# Antibody Fv variants against a HicB family antitoxin

A helix-borne phenylalanine, lying close to several acidic side chains, is the most distinctive residue of this site on the type II toxin-antitoxin system HicB family antitoxin of Negativicoccus succinicivorans. Every structure and binding outcome here comes from computation, with no measurement behind it.

Target sequence: MNKRYPAIFTKEGSGKYAVSFPDLDGCYTCGNSPNEAMENAAEASGLFLVSALEDGETVPEPSKLEDITCDENEIVAYVVADINDTQDLRNKT

Starting Fv: VH: EVQLVQSGAEVKKPGDSLKISCKGSGYRFTSASIGWVRQKPGKGLEWMGIIATFNSFTRYSPSSLGQVSISVDKSISTAYLQWSSLKASDTAMYYCAREPNRLRKDIPIQAFDYWGQGTLVTVSS VL: QSVLTQPPSVSAAPGQKVTISCSGSNSNIGRNYVSWYQQLPETAPKLLIYENNKRPSGIPDRFSGSKSGTSATLGITGLQTGDEADYYCGTLDKNLFIFVFGTGTKVTVL

Predicted complex (target, then binder):
């Protein structure tokens, strides 16, 4: 299953990137570089959605990238969340 | 019923270490983050930090960063707040509170919907 | 550091209405949902309002919330002596990825 959600990548004063998801409240991660932040975002969103599906929730429709407002230190990009990996469930329980 | 039960009051001296706990029950522990909130005597609420229990992602307030450690043990549904060396200025009531990270529209998001009873920490010489 | 400013106190007679303002910025209230918390004397805070204007189960409809721009407001109608408490707004700050509480407002029932 291939789901894409917009994520906001916020460059911090430390040089790290914090990641949030406008459609996935409480799904946060970070990375020391843009590539690391993107990889961590894909993993975090996947784990978040799997946890929500286990609770009987449905995945939300992704917002459009152009509808996301961001500041000068922020970049918005789609992140592919992979929710088919049952091994992630085993590692988290 | 959702409950957050915190460890008991502590009386400490400057330089002591301390680890206080917050046990969640009545919900799936990984479906919510746990935040820690400090209230010094006669003062308002001060958010200290949060841990997303599903992946252990943590964020600290600027005043708490490098001063405390937030952790979780998912196997016993417990979050912790830990100091390596207490100061007298750490005297406060410490609350844990949950922030649901669920997608349901009928559950509060971006808010602390259930709170622990508080742990009073007194640090005096 | 982000600050959510509230008046230190408000007061009114029983049955009257009070409003509590919460003033923030584009990086917090302007972009994020506002929540409100009631702290009765010697107790833990309790969630009163979430998502700007929604009430959790068990909160009476005389409590209301609103948000405009970078400010939020809590309204209490039909003020009762049991409403005498401290009230805090709260929201995320996207620039810092932290949560912030307002400075707090003491409500006194005359």
């Amino acid at each position: 299953m291939n789901k894409r959600y917009p994520a906001i990548f916020t460059k911090e004063g430390s040089g790290k990137y914090a990641v949030s998801f406008p459609d996935l409240d409480g799904c946060y991660t970070c990375g020391n570089s843009p590539n690391e932040a993107m990889e961590n975002a894909a993993e975090a969103s996947g784990l978040f959605l799997v946890s929500a599906l286990e609770d009987g929730e449905t995945v939300p429709e992704p917002s459009k990238l152009e509808d996301i407002t961001c500041d000068e230190n922020e970049i918005v990009a789609y992140v592919v969340a992979d929710i088919n990996d049952t091994q992630d469930l085993r590692n988290k329980t | 019923e959702v409950q957050l039960v915190q460890s008991g009051a502590e009386v400490k001296k400057p330089g002591d270490s301390l680890k206080i706990s917050c046990k969640g029950s009545g919900y799936r522990f990984t479906s919510a983050s746990i935040g820690w909130v400090r209230q010094k005597p006669g003062k308002g609420l001060e958010w200290m930090g949060i841990i997303a229990t599903f992946n252990s992602f943590t964020r600290y307030s600027p005043s708490s960063l490098g001063q405390v450690s937030i952790s979780v043990d998912k196997s016993i549904s417990t979050a912790y707040l830990q100091w390596s060396s207490l100061k007298a200025s750490d005297t406060a009531m410490y609350y844990c509170a949950r922030e649901p990270n669920r997608l349901r529209k009928d559950i509060p998001i971006q808010a602390f919907d259930y709170w622990g009873q508080g742990t009073l920490v007194t640090v005096s010489s | 550091q982000s600050v959510l400013t509230q008046p230190p106190s408000v007061s009114a007679a029983p049955g009257q209405k009070v409003t509590i303002s919460c003033s923030g910025s584009n990086s917090n209230i302007g972009r994020n949902y506002v929540s409100w918390y009631q702290q009765l004397p010697e107790t833990a805070p309790k969630l009163l309002i979430y998502e700007n204007n929604k009430r959790p189960s068990g909160i009476p409809d005389r409590f209301s919330g609103s948000k405009s721009g970078t400010s939020a407001t809590l309204g209490i109608t039909g003020l009762q002596t049991g409403d005498e408490a401290d009230y805090y707004c709260g929201t995320l700050d996207k620039n810092l990825f932290i949560f912030v509480f307002g400075t707090g407002t003491k409500v006194t029932v005359l």

HC and LC mark the antibody's heavy and light chains, each numbered sequentially; residues with neither label belong to the target. Each trial mutates the parent sequence, meaning the best design so far, and is compared with it.

## Trial 1: HC Thr58Ile/Ile109Arg

HC Thr58 in CDR-H2 has no stable target contact, and HC Ile109 in CDR-H3 rests against the target's loop residue Asp25. The variant is predicted to bind more tightly and becomes the parent sequence. HC Arg109 keeps that contact and adds a salt bridge, while HC Ile58 stays off the target. Charge pairing is the likely benefit, although the mutations are not tested separately.

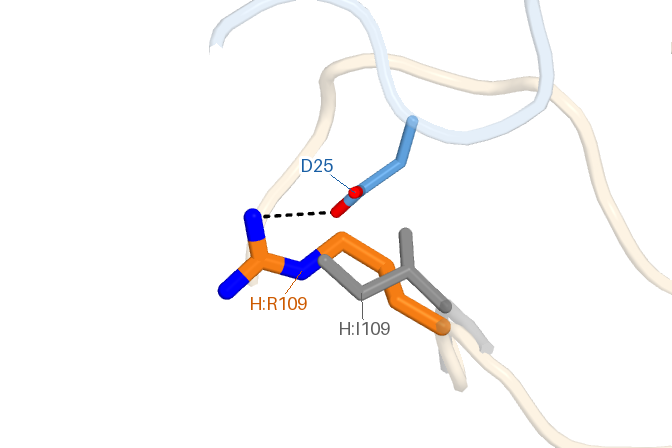
HC Ile109Arg beside Asp25, with the old side chain gray, the new one orange and target residues blue. Only one of the repeated predictions is pictured each time, with dashes for its possible hydrogen bonds; the discussion ignores those that don't recur across predictions.

## Trial 2: HC Phe54Ile/Phe57Tyr/Arg59Gly/Arg109Tyr

In CDR-H2, HC Phe54 lies against Cys27 and the helical Ala44, Leu47 and Phe48, HC Phe57 covers Tyr28, Thr29 and Cys30, and HC Arg59 pairs with Glu12. HC Arg109 pairs with Asp25. The combination is a predicted loss. HC Tyr57 preserves the ring's contacts, but HC Ile54 reaches only Leu47 and neither salt bridge survives. Reduced hydrophobic burial and lost charge pairing probably both contribute.

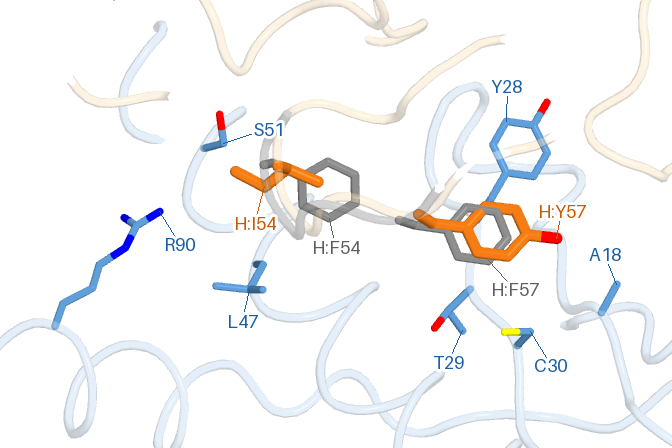
HC Phe54Ile/Phe57Tyr with Tyr28, Thr29, Cys30 and Leu47.

## Trial 3: HC Arg28Met/Asn55Trp

HC Arg28 in CDR-H1 forms salt bridges with the helical Glu54 and Asp55, and HC Asn55 hydrogen-bonds to the Tyr28 backbone. These mutations are predicted to diminish binding sharply. No reliable complex emerges. Methionine cannot pair with carboxylates, and tryptophan may be too bulky for a close approach to the backbone.

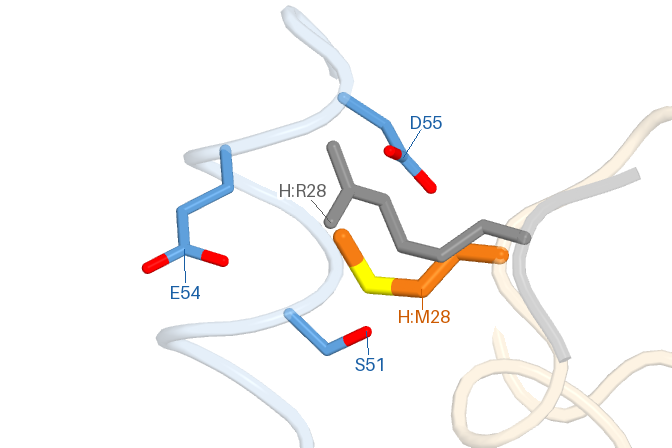
HC Arg28Met near Ser51, Glu54 and Asp55.

## Trial 4: HC Arg28Thr/Phe54Pro/Phe57Tyr/Arg102Tyr

HC Arg28 and CDR-H3's HC Arg102 together engage Glu54, Asp55 and Glu57, while HC Phe54 and HC Phe57 cover the Phe48 patch and the Tyr28 stretch, respectively. The variant is far inferior by the score, and its placement is uncertain. Removing positive charge beside the acidic cluster is plausibly costly, and proline may also distort CDR-H2.

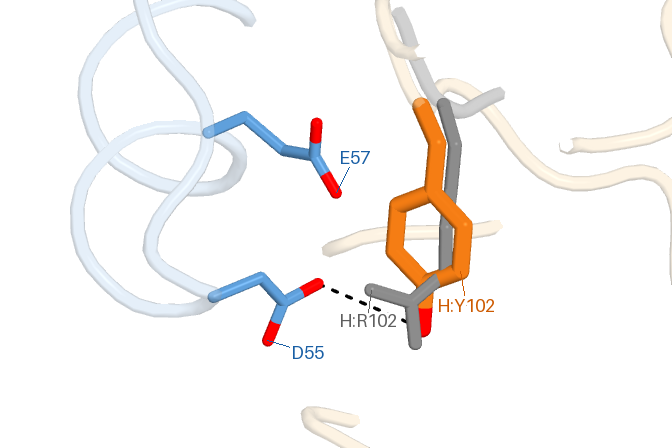
HC Arg102Tyr near Asp55 and Glu57.

## Trial 5: HC Phe54Asn and LC Phe97Tyr

HC Phe54 occupies the Phe48 patch, and LC Phe97 in CDR-L3 lies across Tyr28 and the strand residues Ala18, Val19 and Ser20. This pair underperforms in silico. HC Asn54 only grazes Leu47 and Phe48, and LC Tyr97 trades the former contacts for Thr10, to which it hydrogen-bonds. That bond and a new LC Lys94 salt bridge to Glu74 apparently fail to repay the lost nonpolar contact.

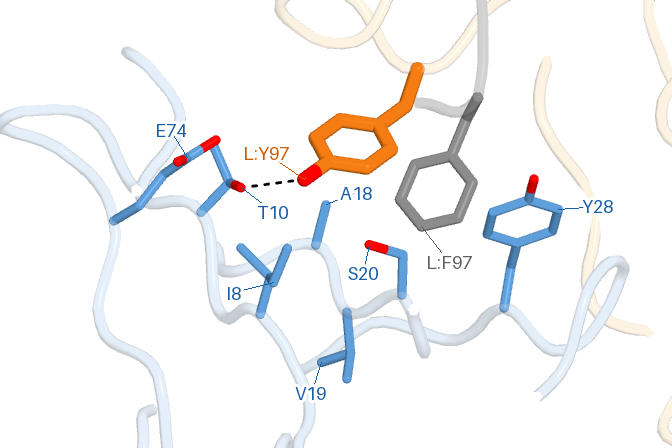
LC Phe97Tyr with Thr10, Ala18, Val19, Ser20 and Tyr28.

## Trial 6: HC Asn101Trp/Arg102Asn

In CDR-H3, HC Asn101 touches Phe48 and HC Arg102 forms salt bridges with Asp55 and Glu57. The variant is predicted to bind more weakly. HC Trp101 spreads over Gly26, Phe48 and Ser51, but HC Asn102 makes no lasting contact. The added surface seems not to compensate for the missing charge.

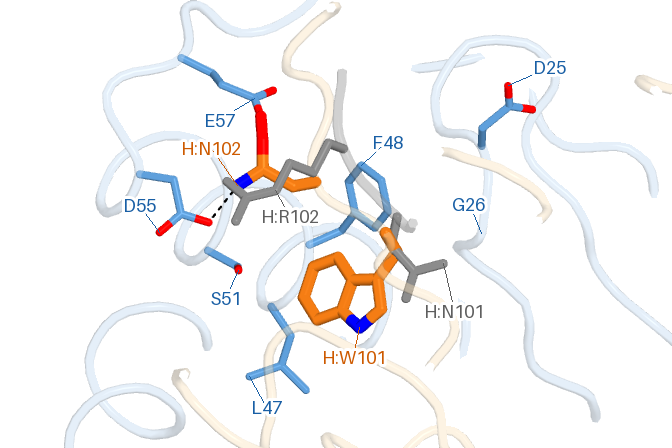
HC Asn101Trp/Arg102Asn with Gly26, Phe48, Ser51, Asp55 and Glu57.

## Trial 7: HC Phe54Met/Arg109Pro

HC Phe54 sits among Cys27, Ala44, Leu47 and Phe48, and HC Arg109 pairs with Asp25. The result is a large predicted loss, with no dependable binding geometry. Methionine is hydrophobic but lacks the flat ring, while proline removes the charge and constrains CDR-H3. Either could be responsible.

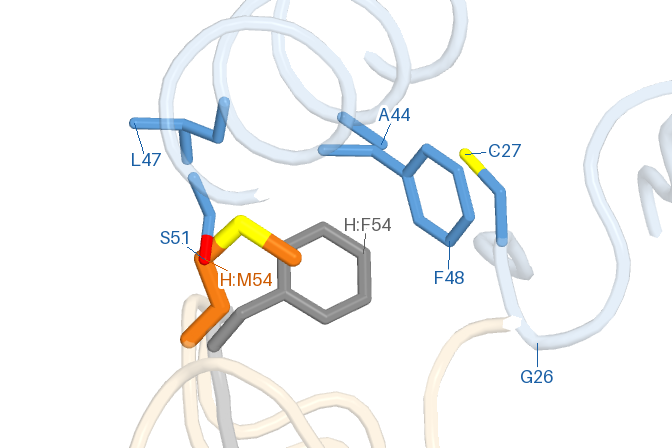
HC Phe54Met with Cys27, Ala44, Leu47 and Phe48.

## Trial 8: HC Phe54Val/Arg59Ile

Aliphatic residues replace the HC Phe54 ring at the Phe48 patch and the HC Arg59 charge beside Glu12. The variant underperforms badly in silico and cannot be placed with confidence. Valine is probably too short to span the patch, and isoleucine offers the glutamate no partner.

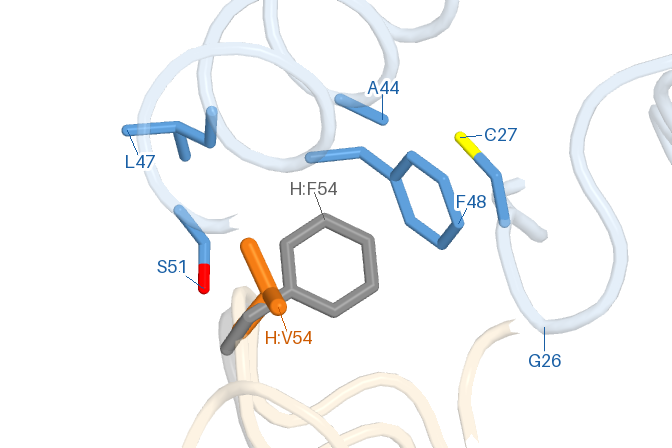
HC Phe54Val with Cys27, Leu47 and Phe48.

## Trial 9: HC Phe57Ile/Arg109Met

HC Phe57 lies along Tyr28, Thr29 and Cys30, where a loop enters a strand, and HC Arg109 pairs with Asp25. Binding is predicted to be much weaker, and the model settles on no credible arrangement. A branched side chain may cover this stretch less well than a ring, and methionine offers length without charge.

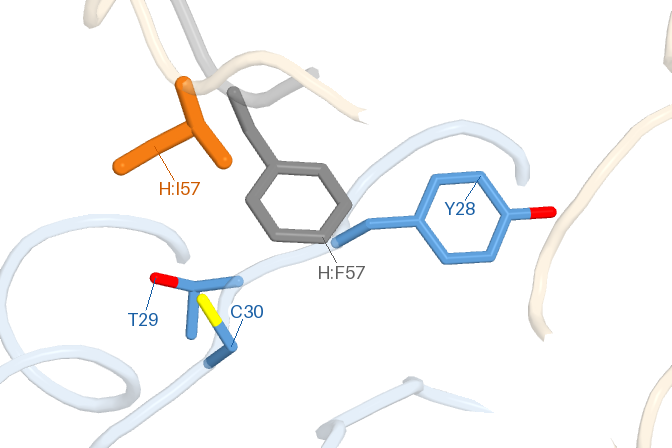
HC Phe57Ile beside Tyr28, Thr29 and Cys30.

## Trial 10: HC Phe54Val/Arg109Asn

Shorter residues replace HC Phe54, which contacts the helix around Phe48, and HC Arg109, the partner of Asp25. The pair is predicted to diminish binding greatly, leaving the complex poorly defined. Asparagine can donate hydrogen bonds but cannot form a salt bridge. Its effect cannot be separated from that of losing the ring.

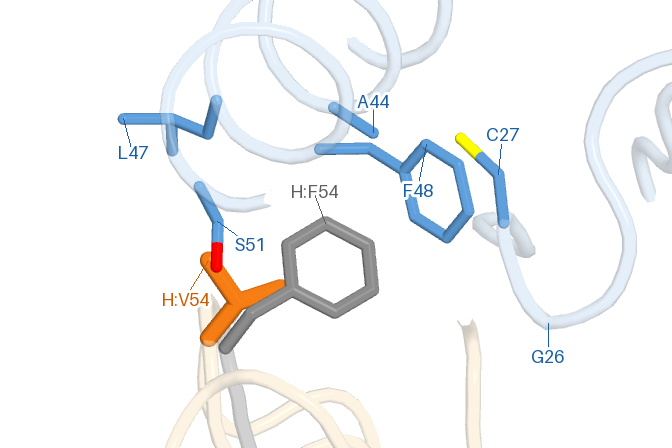
HC Phe54Val near Ala44, Leu47 and Phe48.

## Trial 11: HC Ser56Asn and LC Lys94Gln

HC Ser56 has no persistent contact, and LC Lys94 in CDR-L3 only brushes Glu74. The variant outperforms the parent sequence in silico and replaces it. LC Gln94 hydrogen-bonds to Ser20, HC Asn56 remains free of the target, and HC Phe54 slips off Ala44. A neutral amide may suit this strand surface better than a loosely paired charge.

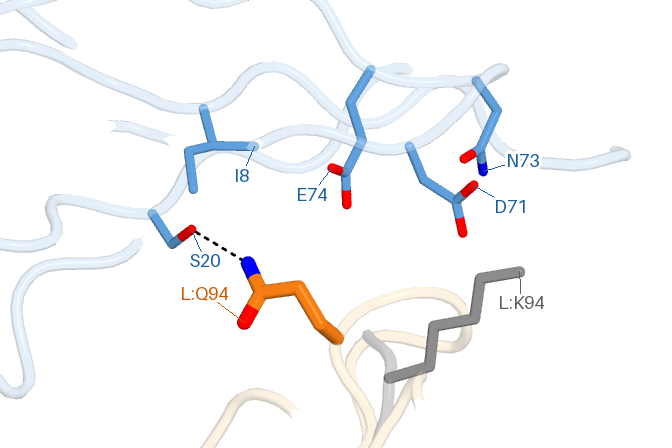
LC Lys94Gln with Ile8, Ser20 and Glu74.

## Trial 12: HC Phe57Asn and LC Phe97Ser

HC Phe57 and LC Phe97 both touch Tyr28, and each also covers neighboring strand residues. Exchanging them for small polar residues gives a steep predicted loss. No trustworthy complex is found, probably because too little nonpolar surface remains around Tyr28.

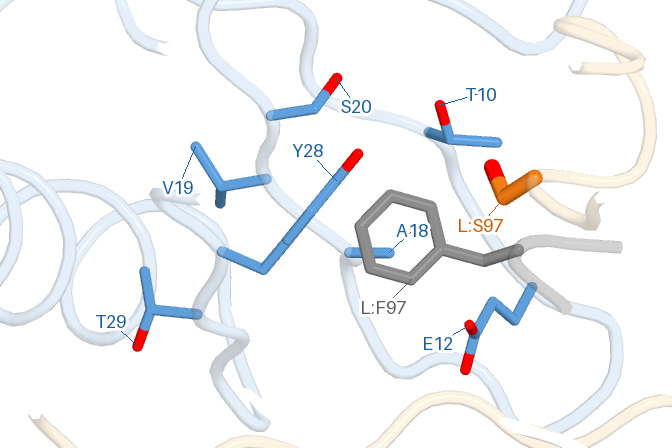
LC Phe97Ser with Ala18, Val19, Ser20 and Tyr28.

## Trial 13: HC Phe57Met and LC Gln94Glu

HC Phe57 contacts Tyr28, Thr29 and Cys30, and LC Gln94 hydrogen-bonds to Ser20. The variant is markedly inferior by the score, with an unresolved orientation. Methionine may substitute poorly for the ring, and glutamate brings a negative charge toward a region that includes Asp71 and Glu74.

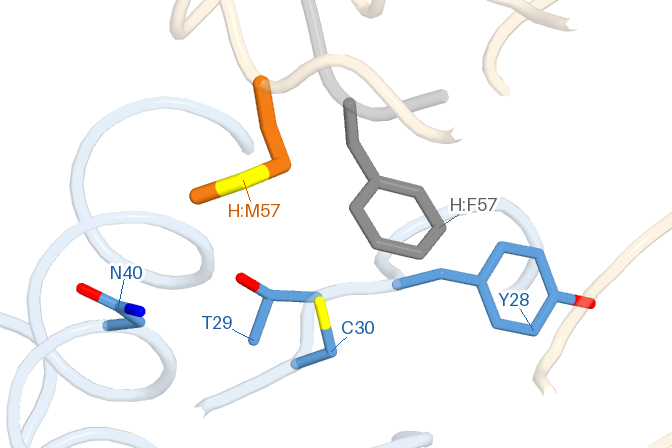
HC Phe57Met beside Tyr28, Thr29 and Cys30.

## Trial 14: HC Glu99Met and LC Asn95Pro

HC Glu99 in CDR-H3 makes no regular target contact, whereas LC Asn95 hydrogen-bonds to Asp71. The mutations are predicted to boost binding, and both enter the parent sequence. Neither new residue holds a contact, LC Gln94 loses its bond to Ser20, and LC Phe97 leaves Ala18 and Val19. The contacts do not explain the gain; removing a negative charge against an acidic target, or stiffening CDR-L3, might.

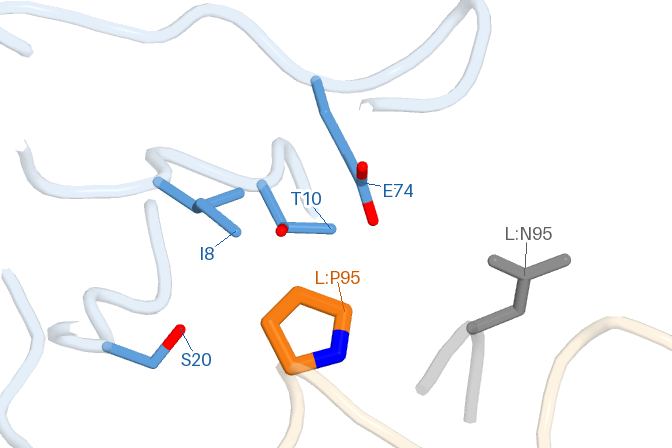
LC Asn95Pro near Ile8, Thr10, Ser20 and Glu74, with the old binder superimposed on the new pose.

## Trial 15: HC Ser31Arg/Arg104Gln and LC Pro95Val/Phe97Leu

HC Ser31 skims Asp55, and HC Arg104 rests on Glu57 and bonds to it through its own backbone. LC Pro95 has no regular contact, and LC Phe97 touches Tyr28. The set is inferior by the score.

HC Arg31 gains salt bridges to Asp55 and Glu57, but HC Arg102 loses its hydrogen bonds to Ser51, suggesting that the arginines compete for space. HC Gln104 stays against Glu57 without the backbone bond, LC Val95 makes only glancing contacts, and LC Leu97 touches Ala18 instead of Tyr28.

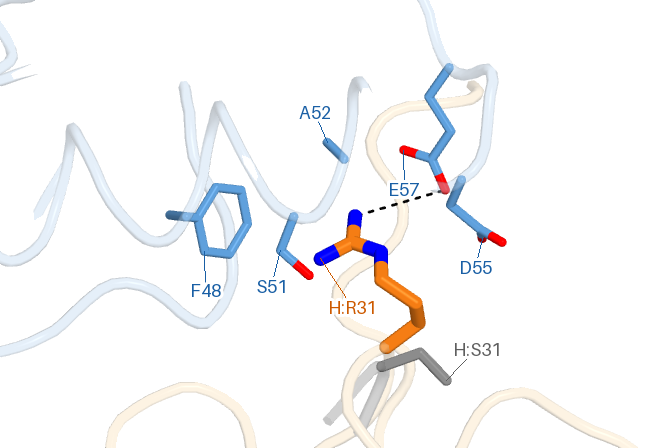
HC Ser31Arg with Ser51, Ala52, Asp55 and Glu57.

## Trial 16: HC Phe54Gln/Arg102Asn/Leu103His and LC Arg31Lys

HC Phe54 covers the Phe48 patch, and HC Arg102 engages Ser51, Ala52, Asp55 and Glu57. HC Leu103 contacts Leu24, Phe48 and Pro60, with a backbone bond to Glu57, while LC Arg31 in CDR-L1 pairs with Asp71 and Glu74. Weaker binding is predicted.

HC Gln54 and HC Asn102 hardly reach the target, HC His103 shifts to Phe48, Ala52 and Glu57, and LC Lys31 retains only Asp71. The loss probably reflects several thinned contacts together.

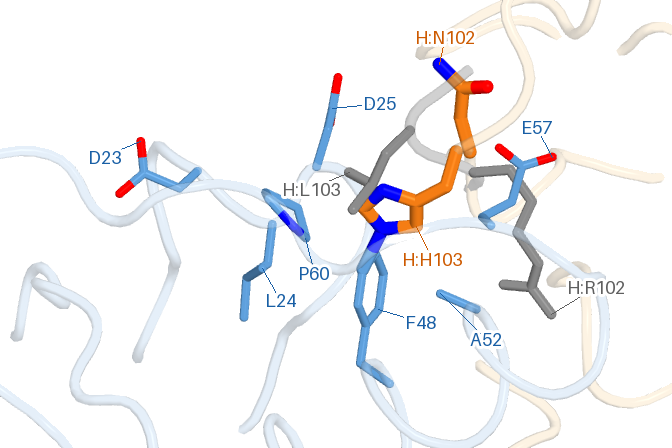
HC Arg102Asn/Leu103His with Leu24, Phe48, Ala52, Glu57 and Pro60.

## Trial 17: HC Asn55Gly/Arg104Phe

HC Asn55 hydrogen-bonds to the Tyr28 backbone, and HC Arg104 lies against Glu57, bonding through its main chain. The variant is predicted to bind far more weakly. HC Phe104 preserves both interactions, though without the charge. HC Gly55 loses the Tyr28 bond, and the neighboring HC Phe54 and HC Phe57 release Cys27 and Cys30, respectively. The asparagine may therefore help position CDR-H2, a reading consistent with trial 3.

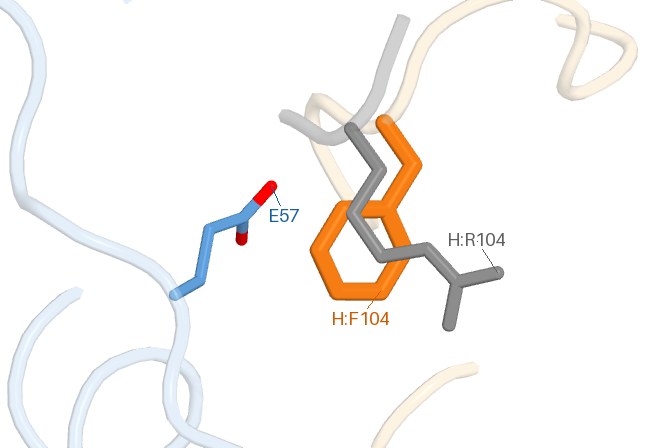
HC Arg104Phe beside Glu57.

## Trial 18: HC Thr53Ile/Leu103Ile and LC Leu92Phe/Pro95Arg

HC Thr53 and LC Pro95 lack stable contacts, and LC Leu92 grazes Tyr28. HC Leu103 touches Leu24, Phe48 and Pro60 and bonds to Glu57 through its backbone. The combination is a predicted gain and is retained.

LC Arg95 takes over the Asp71 salt bridge from LC Arg31, and HC Ile103 contacts Asp25 and Pro60. HC Arg104 exchanges its backbone bond to Glu57 for a salt bridge, LC Gln94 regains Ser20, and LC Phe97 regains Ala18. HC Ile53 and LC Phe92 add little direct contact. Better charge pairing is a plausible cause, but no single mutation can be credited.

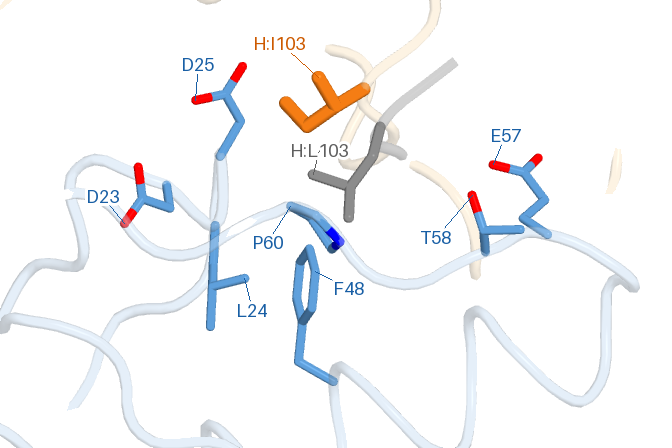
HC Leu103Ile with Leu24, Asp25, Phe48 and Pro60.

## The best design

The trial 18 variant is the best overall. It has a confidently modelled interface and is predicted to bind far more tightly than the starting Fv. It carries HC Thr53Ile/Ser56Asn/Thr58Ile/Glu99Met/Leu103Ile/Ile109Arg and LC Leu92Phe/Lys94Gln/Asn95Arg.

Final Fv: VH: EVQLVQSGAEVKKPGDSLKISCKGSGYRFTSASIGWVRQKPGKGLEWMGIIAIFNNFIRYSPSSLGQVSISVDKSISTAYLQWSSLKASDTAMYYCARMPNRIRKDIPRQAFDYWGQGTLVTVSS VL: QSVLTQPPSVSAAPGQKVTISCSGSNSNIGRNYVSWYQQLPETAPKLLIYENNKRPSGIPDRFSGSKSGTSATLGITGLQTGDEADYYCGTFDQRLFIFVFGTGTKVTVL

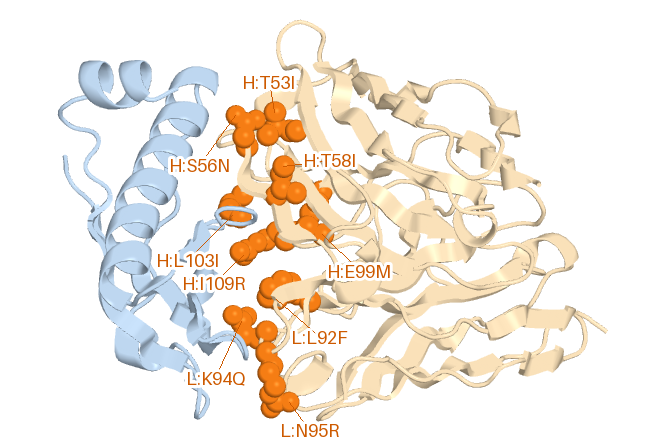
The whole final complex, with the target pale blue, the binder pale orange and side chains that differ from the start as orange spheres.

## What the predictions favor

The predictions favor aromatic rings on the target's uncharged surfaces: HC Phe54 against Cys27, Leu47 and Phe48, HC Phe57 along Tyr28 to Cys30, and LC Phe97 over Ala18 to Ser20 and Tyr28. Small polar side chains supply hydrogen bonds, from HC Asn55 to the Tyr28 backbone, HC Gln110 to Asp25, and LC Gln94 to Thr10 and Ser20. An aliphatic residue at HC 103 suits Pro60.

The acidic residues favor arginine partners. HC Arg109 meets Asp25, HC Arg28 and HC Arg102 meet Asp55, HC Arg104 meets Glu57, and HC Arg59 meets Glu12. LC Arg95 and LC Arg31 meet Asp71 and Glu74, respectively.

Changes to avoid are replacing those rings with aliphatic or polar residues, neutralizing the paired arginines, and placing glycine or tryptophan at HC 55. More tentatively, the predictions also disfavor glutamate at LC 94 and an extra arginine crowding Asp55. Because every trial combines mutations, these preferences are inferred from patterns across variants.